Student: How does a small protein grip a site that mixes greasy side chains, charged groups and exposed loop backbone? The target is a Thalassotalea protein containing the C-terminal domain of a GreA/GreB transcription elongation factor.

Target sequence: MDISQKKTVKQALLVQLANALEAAKQAAKNAHLAAIDDQSVAETQYDTLAIEASYLAEGHSRRVNELSLAMSQVSNLIIEPHHTIAMASLIQLASQEHHYFISPAGGGLTIKADIQTTIIITPSSPIGAALMGKEEGDEVIVSIGENNMHDEIISIV

Starting minibinder: SISFYYLAPKEEVEKALRFMKERYGATEAEINALARKFMEKGQMADEALRSVIAELRRRYEERNQ

Folding the sequences together gives this model.
């Protein structure tokens, strides 16, 4: 792994975020047109319906704003060598063929550059939170629900 | 391949898992399989989580017609 790979991953991530932003803008435009005839928002007093609504009614405008901010944050990332995992670190784990890149957004996106695959992770994700501040040779242990992962950090840039 | 659960925001995943299990009777295996399909189509993990909830809701409504 080298700094050139980090620059390539950052640029590819920006392209994918731009595509997601355009999709979100179109979804917001379509939802706005659909809502013009019905401006009332039904309020739910039931805990279960409120929770469901919060996942499904995440506003299209909020998503557009989130992705716009995300693109700005990723664009401004400083690409420099790291030996302690931080934002914009590129990471290799012992049991994984793909690399990981720490980003403020785009978690779960897969970047294919040349023959190398990199998965985007955020500091707020279980794997991102477990990696932040770690160094080469450190173990990483992630548990969420019934899922457990145990690995070793072998390379950081 | 890495499980979906490691990639979505931690607090959201924990809350969403409880909700989907309680509301829809979903298993973690079902949730992961659906989320991976959405991510394979290019969704981010947080988008995939919302898509999984929407899909589970559709299945639940079909079962209760």
């Amino acid at each position: 792994m080298d700094i050139s790979q980090k620059k390539t991953v950052k640029q590819a991530l920006l392209v994918q975020l731009a595509n997601a932003l355009e999709a979100a803008k179109q979804a917001a435009k379509n939802a706005h047109l659909a809502a013009i005839d019905d401006q009332s928002v039904a309020e739910t007093q039931y805990d279960t319906l409120a929770i469901e609504a919060s996942y499904l009614a995440e506003g299209h405008s909020r998503r557009v704003n989130e992705l716009s901010l995300a693109m700005s944050q990723v664009s401004n990332l400083i690409i420099e060598p790291h030996h302690t995992i931080a934002m914009a670190s590129l990471i290799q784990l012992a049991s994984q063929e793909h690399h990981y890149f720490i980003s403020p957004a785009g978690g779960g996106l897969t970047i294919k550059a040349d023959i190398q695959t990199t998965i985007i992770i955020t500091p707020s994700s279980p794997i991102g939170a477990a990696l932040m501040g770690k160094e080469e040779g450190d173990e990483v242990i992630v548990s969420i629900g019934e899922n457990n992962m145990h690995d070793e950090i072998i390379s950081i840039v | 391949s890495i499980s979906f659960y490691y990639l979505a925001p931690k607090e959201e995943v924990e809350k969403a898992l409880r909700f989907m299990k309680e509301r829809y009777g979903a298993t973690e295996a079902e949730i992961n399989a659906l989320a991976r399909k959405f991510m394979e189509k290019g969704q981010m993990a947080d988008e995939a989580l919302r898509s999984v909830i929407a899909e589970l809701r559709r299945r639940y409504e079909e079962r209760n017609q």

Tutor: It has to cover nonpolar surface while finding partners for the polar groups it takes away from water. All structures and outcomes here are computed predictions, not measurements. Each step edits the incumbent, the best binder so far, and edits carry forward only when they produce a new incumbent.

Student: Binder Tyr6, in a loop, lies against target Ile127, Val142 and Ile144 and hydrogen-bonds to the backbone of Asn148 and Met149. Binder Glu47, in helix 3, forms a salt bridge with target Arg63. Does Tyr6→Phe + Glu47→Gln help or hurt?

Tutor: It helps predicted binding, and this becomes the incumbent. Phe6 gives up the hydroxyl's bonds but keeps the packing and a backbone bond to target Ile127, while Gln47 only grazes target Arg63. A plain ring may suit this greasy patch, though either edit could be responsible.

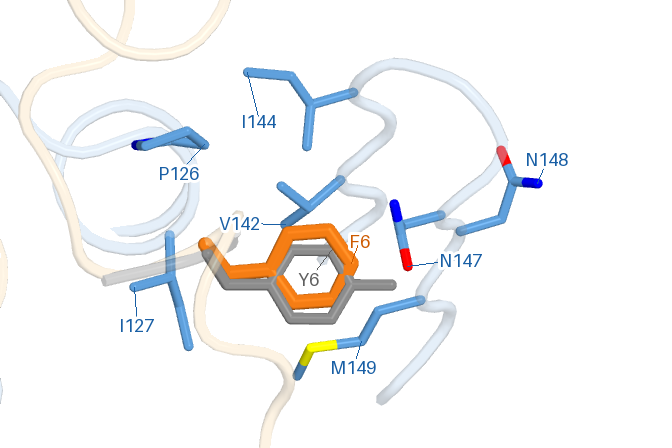
Tyr6→Phe, with the old side chain gray, the new one orange, and target residues including Ile127, Val142, Ile144 and Met149 blue. These views use one predicted model apiece and draw its polar contacts as dashes; the text goes by what most predictions agree on, which may be fewer bonds.

Student: Binder loop residue Ser3 brushes target Asn147, and binder Asp46, in helix 3, pairs with target Arg63. Would Ser3→Pro + Asp46→Asn outcompete the incumbent?

Tutor: No, it is predicted to lose. Pro3 rests on target Asn147, but Asn46 finds no lasting partner on the target. The cost could come from the lost salt bridge or from proline restricting the loop.

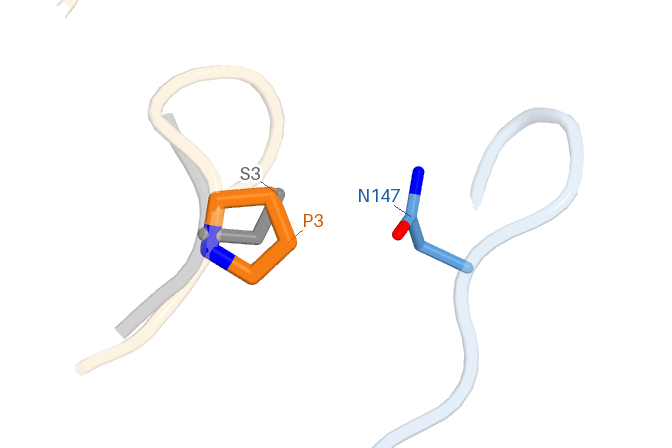
Ser3→Pro beside target Asn147.

Student: Binder loop residue Ala8 skims target Ser125 and Pro126. Say what Ala8→Gly does to the interaction.

Tutor: It loosens the modelled interaction. Gly8 makes similarly faint contacts, so these explain little. Glycine may leave the loop too flexible.

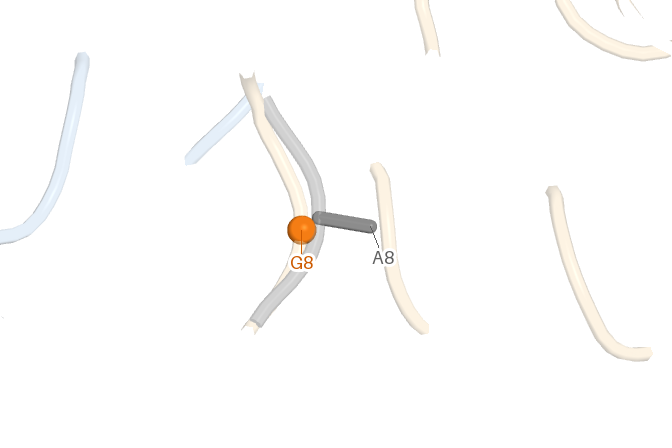
Ala8→Gly, with no target residue near enough to draw.

Student: Binder Lys10, in helix 1, bonds backbone to backbone with target Ser124 and leans on Pro126. Does Lys10→Leu help or hurt?

Tutor: Neither, by prediction, so the incumbent stays. Leu10 keeps both contacts and adds target Ser125. The backbone bond, which either residue can supply, may matter more than the charge.

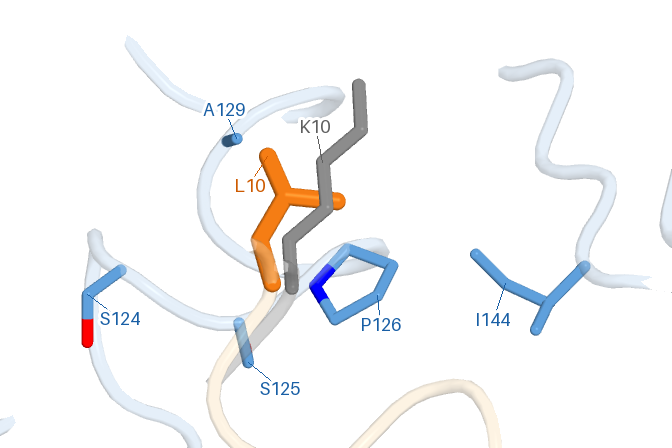
Lys10→Leu near target Ser124, Ser125 and Pro126.

Student: Binder Gly42, in a loop, just reaches target Leu109. Would Gly42→Glu outcompete the incumbent?

Tutor: No, it is expected to lose by a wide margin. Glu42 makes no stable target contact, and so small a change in contacts hardly explains the drop. Perhaps this turn needs a backbone shape that glycine adopts more easily.

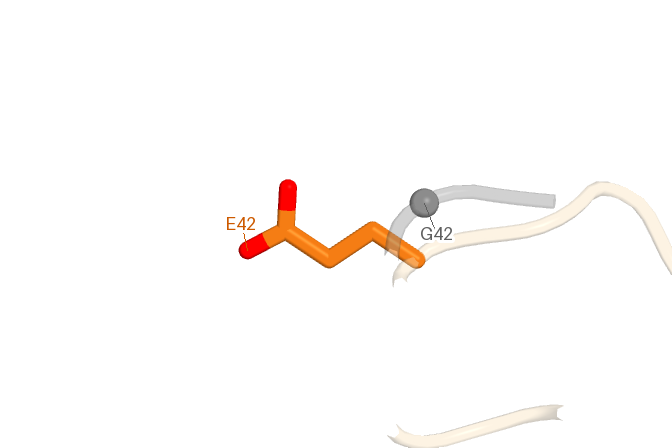
Gly42→Glu, with no target residue within drawing distance.

Student: Binder Phe6 nestles among target Ile127, Val142, Ile144 and Met149, and binder Ala45, in helix 3, shares a backbone bond with target Gly107. What does Phe6→Trp + Ala45→Gln do to the interaction?

Tutor: It greatly loosens the predicted interaction. Gln45 keeps its backbone bond, but Trp6 loses its own and packs only against target Ile127 and Met149. The larger ring probably fits poorly, although its effect is not isolated.

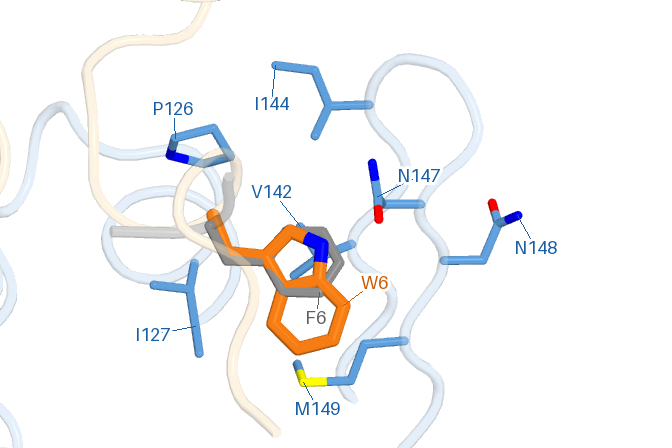
Phe6→Trp among target Ile127, Val142, Ile144 and Met149.

Student: In the binder's opening loop, Tyr5 rests on target Ile144 and Asn147, and binder Leu7 on target Gly108 and Ile119. Does Tyr5→Asn + Leu7→Ile help or hurt?

Tutor: It hurts computed binding. The backbone bond with target Ile127 passes from binder Phe6 to Asn5, and Ile7 merely brushes target Ser125. The loop seems to slip out of register, which either edit might cause.

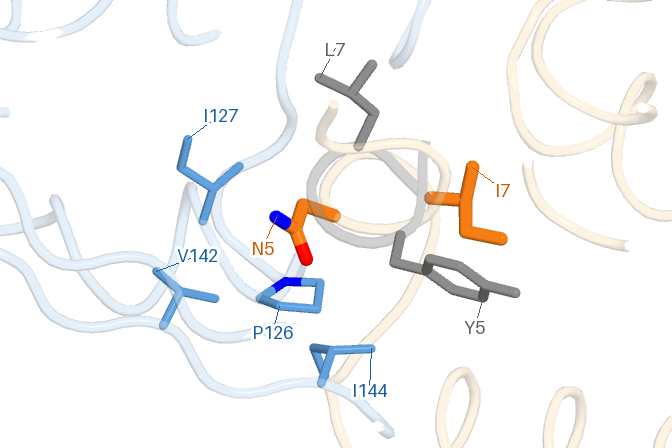
Tyr5→Asn + Leu7→Ile near target Pro126, Ile127, Val142 and Ile144, with the old binder overlaid on the new pose.

Student: Binder Ala8 still sits at the edge of target Ser125 and Pro126. Would Ala8→Gln outcompete the incumbent?

Tutor: No, the prediction is far worse. Gln8 grazes the same pair, but binder Leu7 leaves target Gly108 and Ile119, and binder Lys10 loses its bond to target Ser124. Since glycine also loses, alanine may position this loop by being small without being floppy.

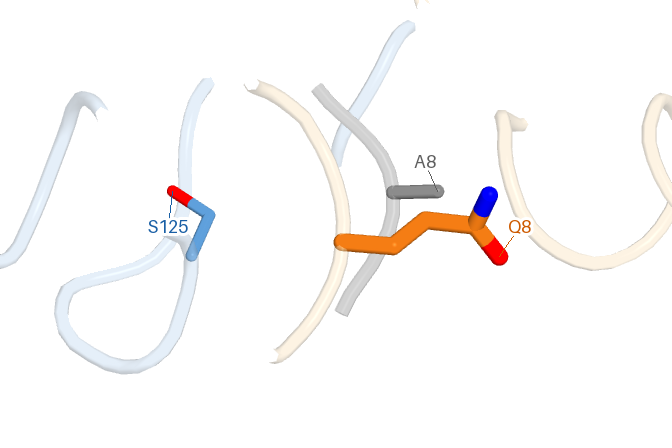
Ala8→Gln beside target Ser125.

Student: Binder Met39, in helix 2, lies against target Gly108. Say what Met39→Phe does to the interaction.

Tutor: It sharply loosens the modelled interaction. Phe39 has no persistent target contact, and binder Ile2 parts from target Ile127. A flexible chain may settle where a rigid ring cannot.

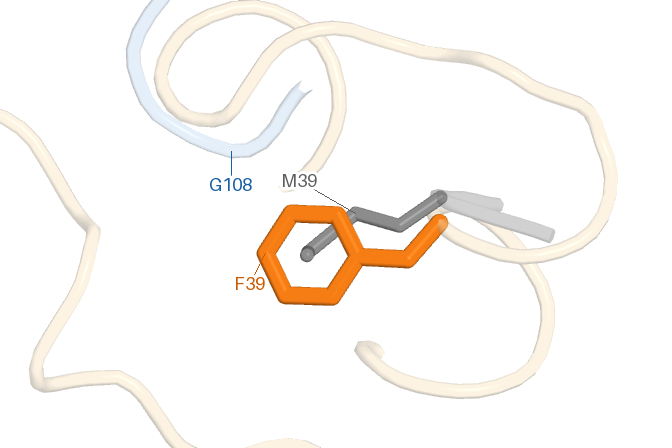
Met39→Phe beside target Gly108.

Student: Binder Tyr5 touches target Ile144 and Asn147, while binder loop residue Met44 covers target Leu67, Gly106 and Leu109. Does Tyr5→Ser + Met44→Phe help or hurt?

Tutor: Neither, in the prediction, so the pair is not kept. Ser5 hydrogen-bonds to target Asn147, and Phe44 adds target Leu17 to methionine's contacts. That patch apparently accepts a nonpolar ring, though the edits could offset each other.

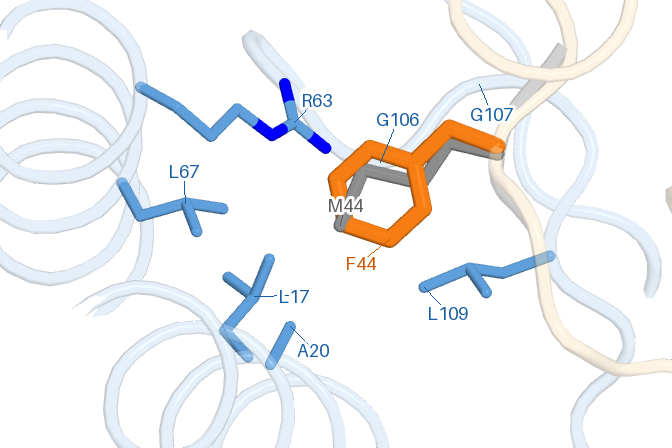
Met44→Phe among target Leu17, Leu67, Gly106 and Leu109.

Student: Binder Tyr5 still lies on target Ile144 and Asn147, and binder Phe6 spans the patch from target Ile127 to Val142, Ile144 and Met149. Would Tyr5→Phe + Phe6→Pro outcompete the incumbent?

Tutor: No, it is predicted to lose heavily. Phe5 keeps tyrosine's contacts, but Pro6 retains only the packing and backbone bond with target Ile127. Binder Ile2 also leaves target Tyr100, and binder Leu7 leaves target Gly108. Proline is probably too short to cover the patch and may bend the loop, though the two edits are not separated.

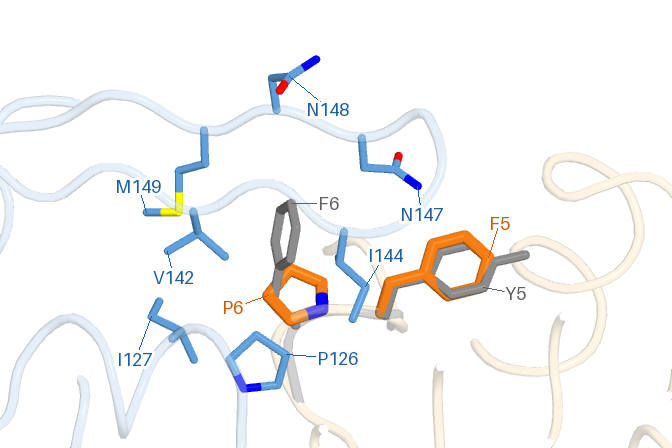
Tyr5→Phe + Phe6→Pro near target Ile127, Val142, Ile144, Asn147 and Met149.

Student: Take binder Tyr5 again, on target Ile144 and Asn147, with binder Met44, on target Leu67, Gly106 and Leu109. What does Tyr5→Arg + Met44→Tyr do to the interaction?

Tutor: It loosens the computed interaction severely. No reliable bound arrangement emerges, so there are no contacts to interpret. Burying a hydroxyl among leucines could be costly, but the arginine might equally be responsible.

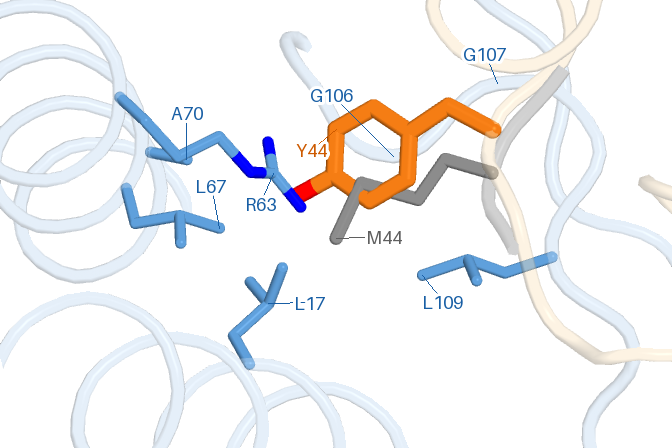
Met44→Tyr with target Leu17, Arg63, Leu67 and Leu109.

Student: Binder Ala16, in helix 1, sits against target Tyr55. Does Ala16→Gly help or hurt?

Tutor: It helps predicted binding, and this is the new incumbent. The backbone of Gly16 hydrogen-bonds to target Tyr55, as does that of binder Glu12, although binder Ile2 loses touch with target Ile127. Glycine usually costs a helix some stability, but removing the methyl group here may let the tyrosine's hydroxyl approach the main chain.

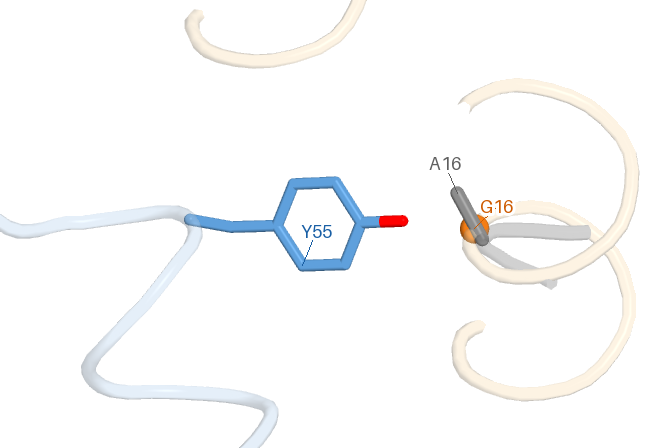
Ala16→Gly beside target Tyr55.

Student: Binder Ile53, in helix 3, leans on target Tyr55 and Leu56. Would Ile53→Val outcompete the incumbent?

Tutor: Plausibly not; they look evenly matched in the prediction, and isoleucine stays. Val53 reaches the same two residues. Both side chains are branched and nonpolar, so the extra carbon seems to add little.

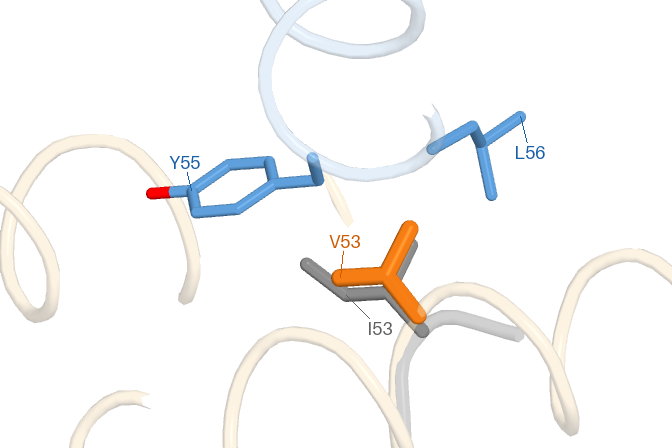
Ile53→Val against target Tyr55 and Leu56.

Student: Binder Glu28, in helix 2, lies along target Gly145 and Glu146, close to the latter's negative charge. It hydrogen-bonds to the backbone of target Glu146 and to Asn147. Say what Glu28→Lys does to the interaction.

Tutor: Nothing notable; the modelled interaction holds, and the incumbent is unchanged. Lys28 keeps only a bond to target Asn147. Relief from charge repulsion may roughly cancel the lost packing and hydrogen bond.

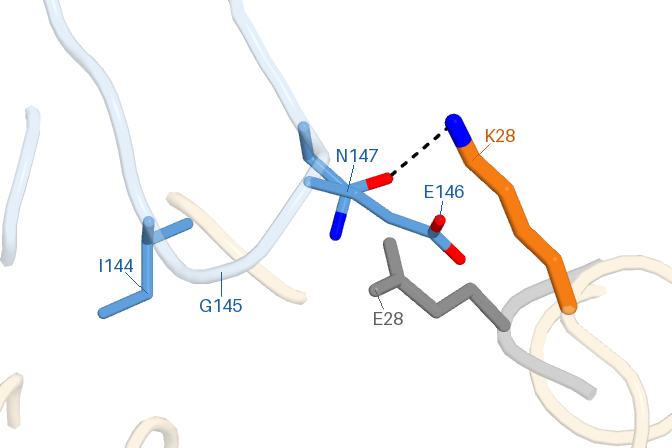
Glu28→Lys near target Gly145, Glu146 and Asn147.

Student: Binder Tyr5 remains against target Ile144 and Asn147, whereas binder Asn32, in helix 2, has no regular partner on the target. Does Tyr5→Leu + Asn32→Glu help or hurt?

Tutor: It helps computed binding, and both edits join the incumbent. Leu5 only skims target Pro126, Ile144 and Asn147, Glu32 forms no lasting target contact, and binder Phe6 now also reaches target Ser143. A smaller neighbour may let that ring settle better, or glutamate may steady helix 2, since it favors helices more than asparagine does. The contacts cannot decide between these ideas.

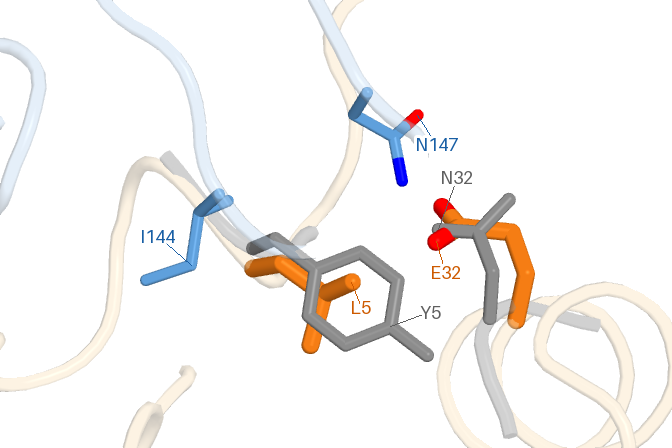
Tyr5→Leu + Asn32→Glu, with target Ile144 and Asn147.

Student: Binder Phe19, in helix 1, covers target Ile51 and Glu52, and binder Arg50, in helix 3, just brushes target Tyr55. Would Phe19→Tyr + Arg50→Phe outcompete the incumbent?

Tutor: Probably not; their predicted binding is about equal, so neither edit is kept. Tyr19 shifts to target Leu49, while Phe50 rests against target Tyr55. The new ring contact might compensate for those given up at position 19, or both edits might matter little.

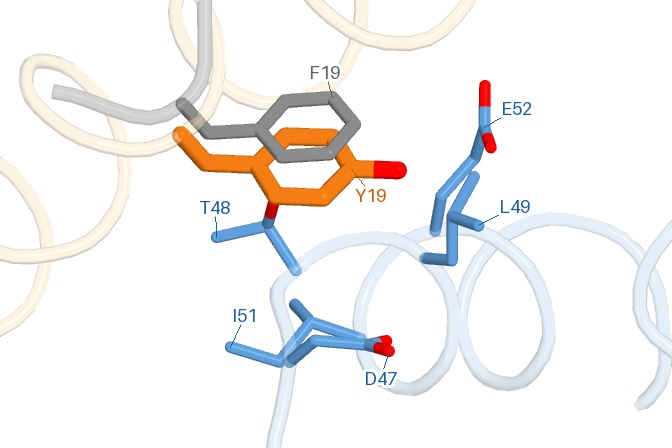
Phe19→Tyr near target Leu49, Ile51 and Glu52.

Student: Which design is best overall?

Tutor: The incumbent carrying Tyr5→Leu + Tyr6→Phe + Ala16→Gly + Asn32→Glu + Glu47→Gln. Its predicted binding is far better than the starting binder's, and its interface is modelled with confidence.

Final minibinder: SISFLFLAPKEEVEKGLRFMKERYGATEAEIEALARKFMEKGQMADQALRSVIAELRRRYEERNQ

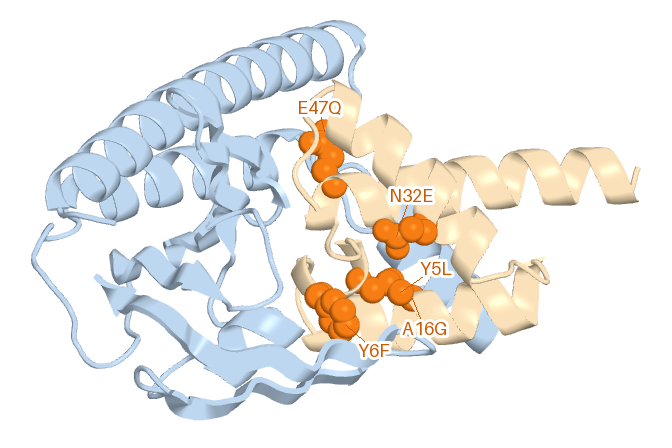
The final complex, with the target pale blue, the binder pale orange, and side chains that differ from the start as orange spheres.

Student: So what does this target want from a binder?

Tutor: The predictions favor an opening loop held in register by backbone bonds from binder positions 6 and 10 to target Ile127 and Ser124. Phenylalanine at binder position 6 covers the patch around target Ile127, Val142, Ile144 and Met149, while binder Leu7 meets target Gly108 and Ile119. Alanine is preferred at binder position 8 over both glycine and glutamine.

Elsewhere they favor methionine at binder position 39, glycine at 42, and a nonpolar side chain at 44 against target Leu67 and Leu109, next to the backbone bond from binder Ala45 to target Gly107. Target Tyr55 appears best served by glycine at binder position 16 and a branched nonpolar residue at 53, while target Glu52 finds polar partners in binder Tyr24 and Arg57.

The predictions argue against phenylalanine at binder position 39 and glutamate at 42. With less certainty, because the edits come in pairs, they also discourage tryptophan or proline at 6, isoleucine at 7, tyrosine at 44 and asparagine at 46. Binder positions 10 and 28 look more forgiving, even of a change in charge.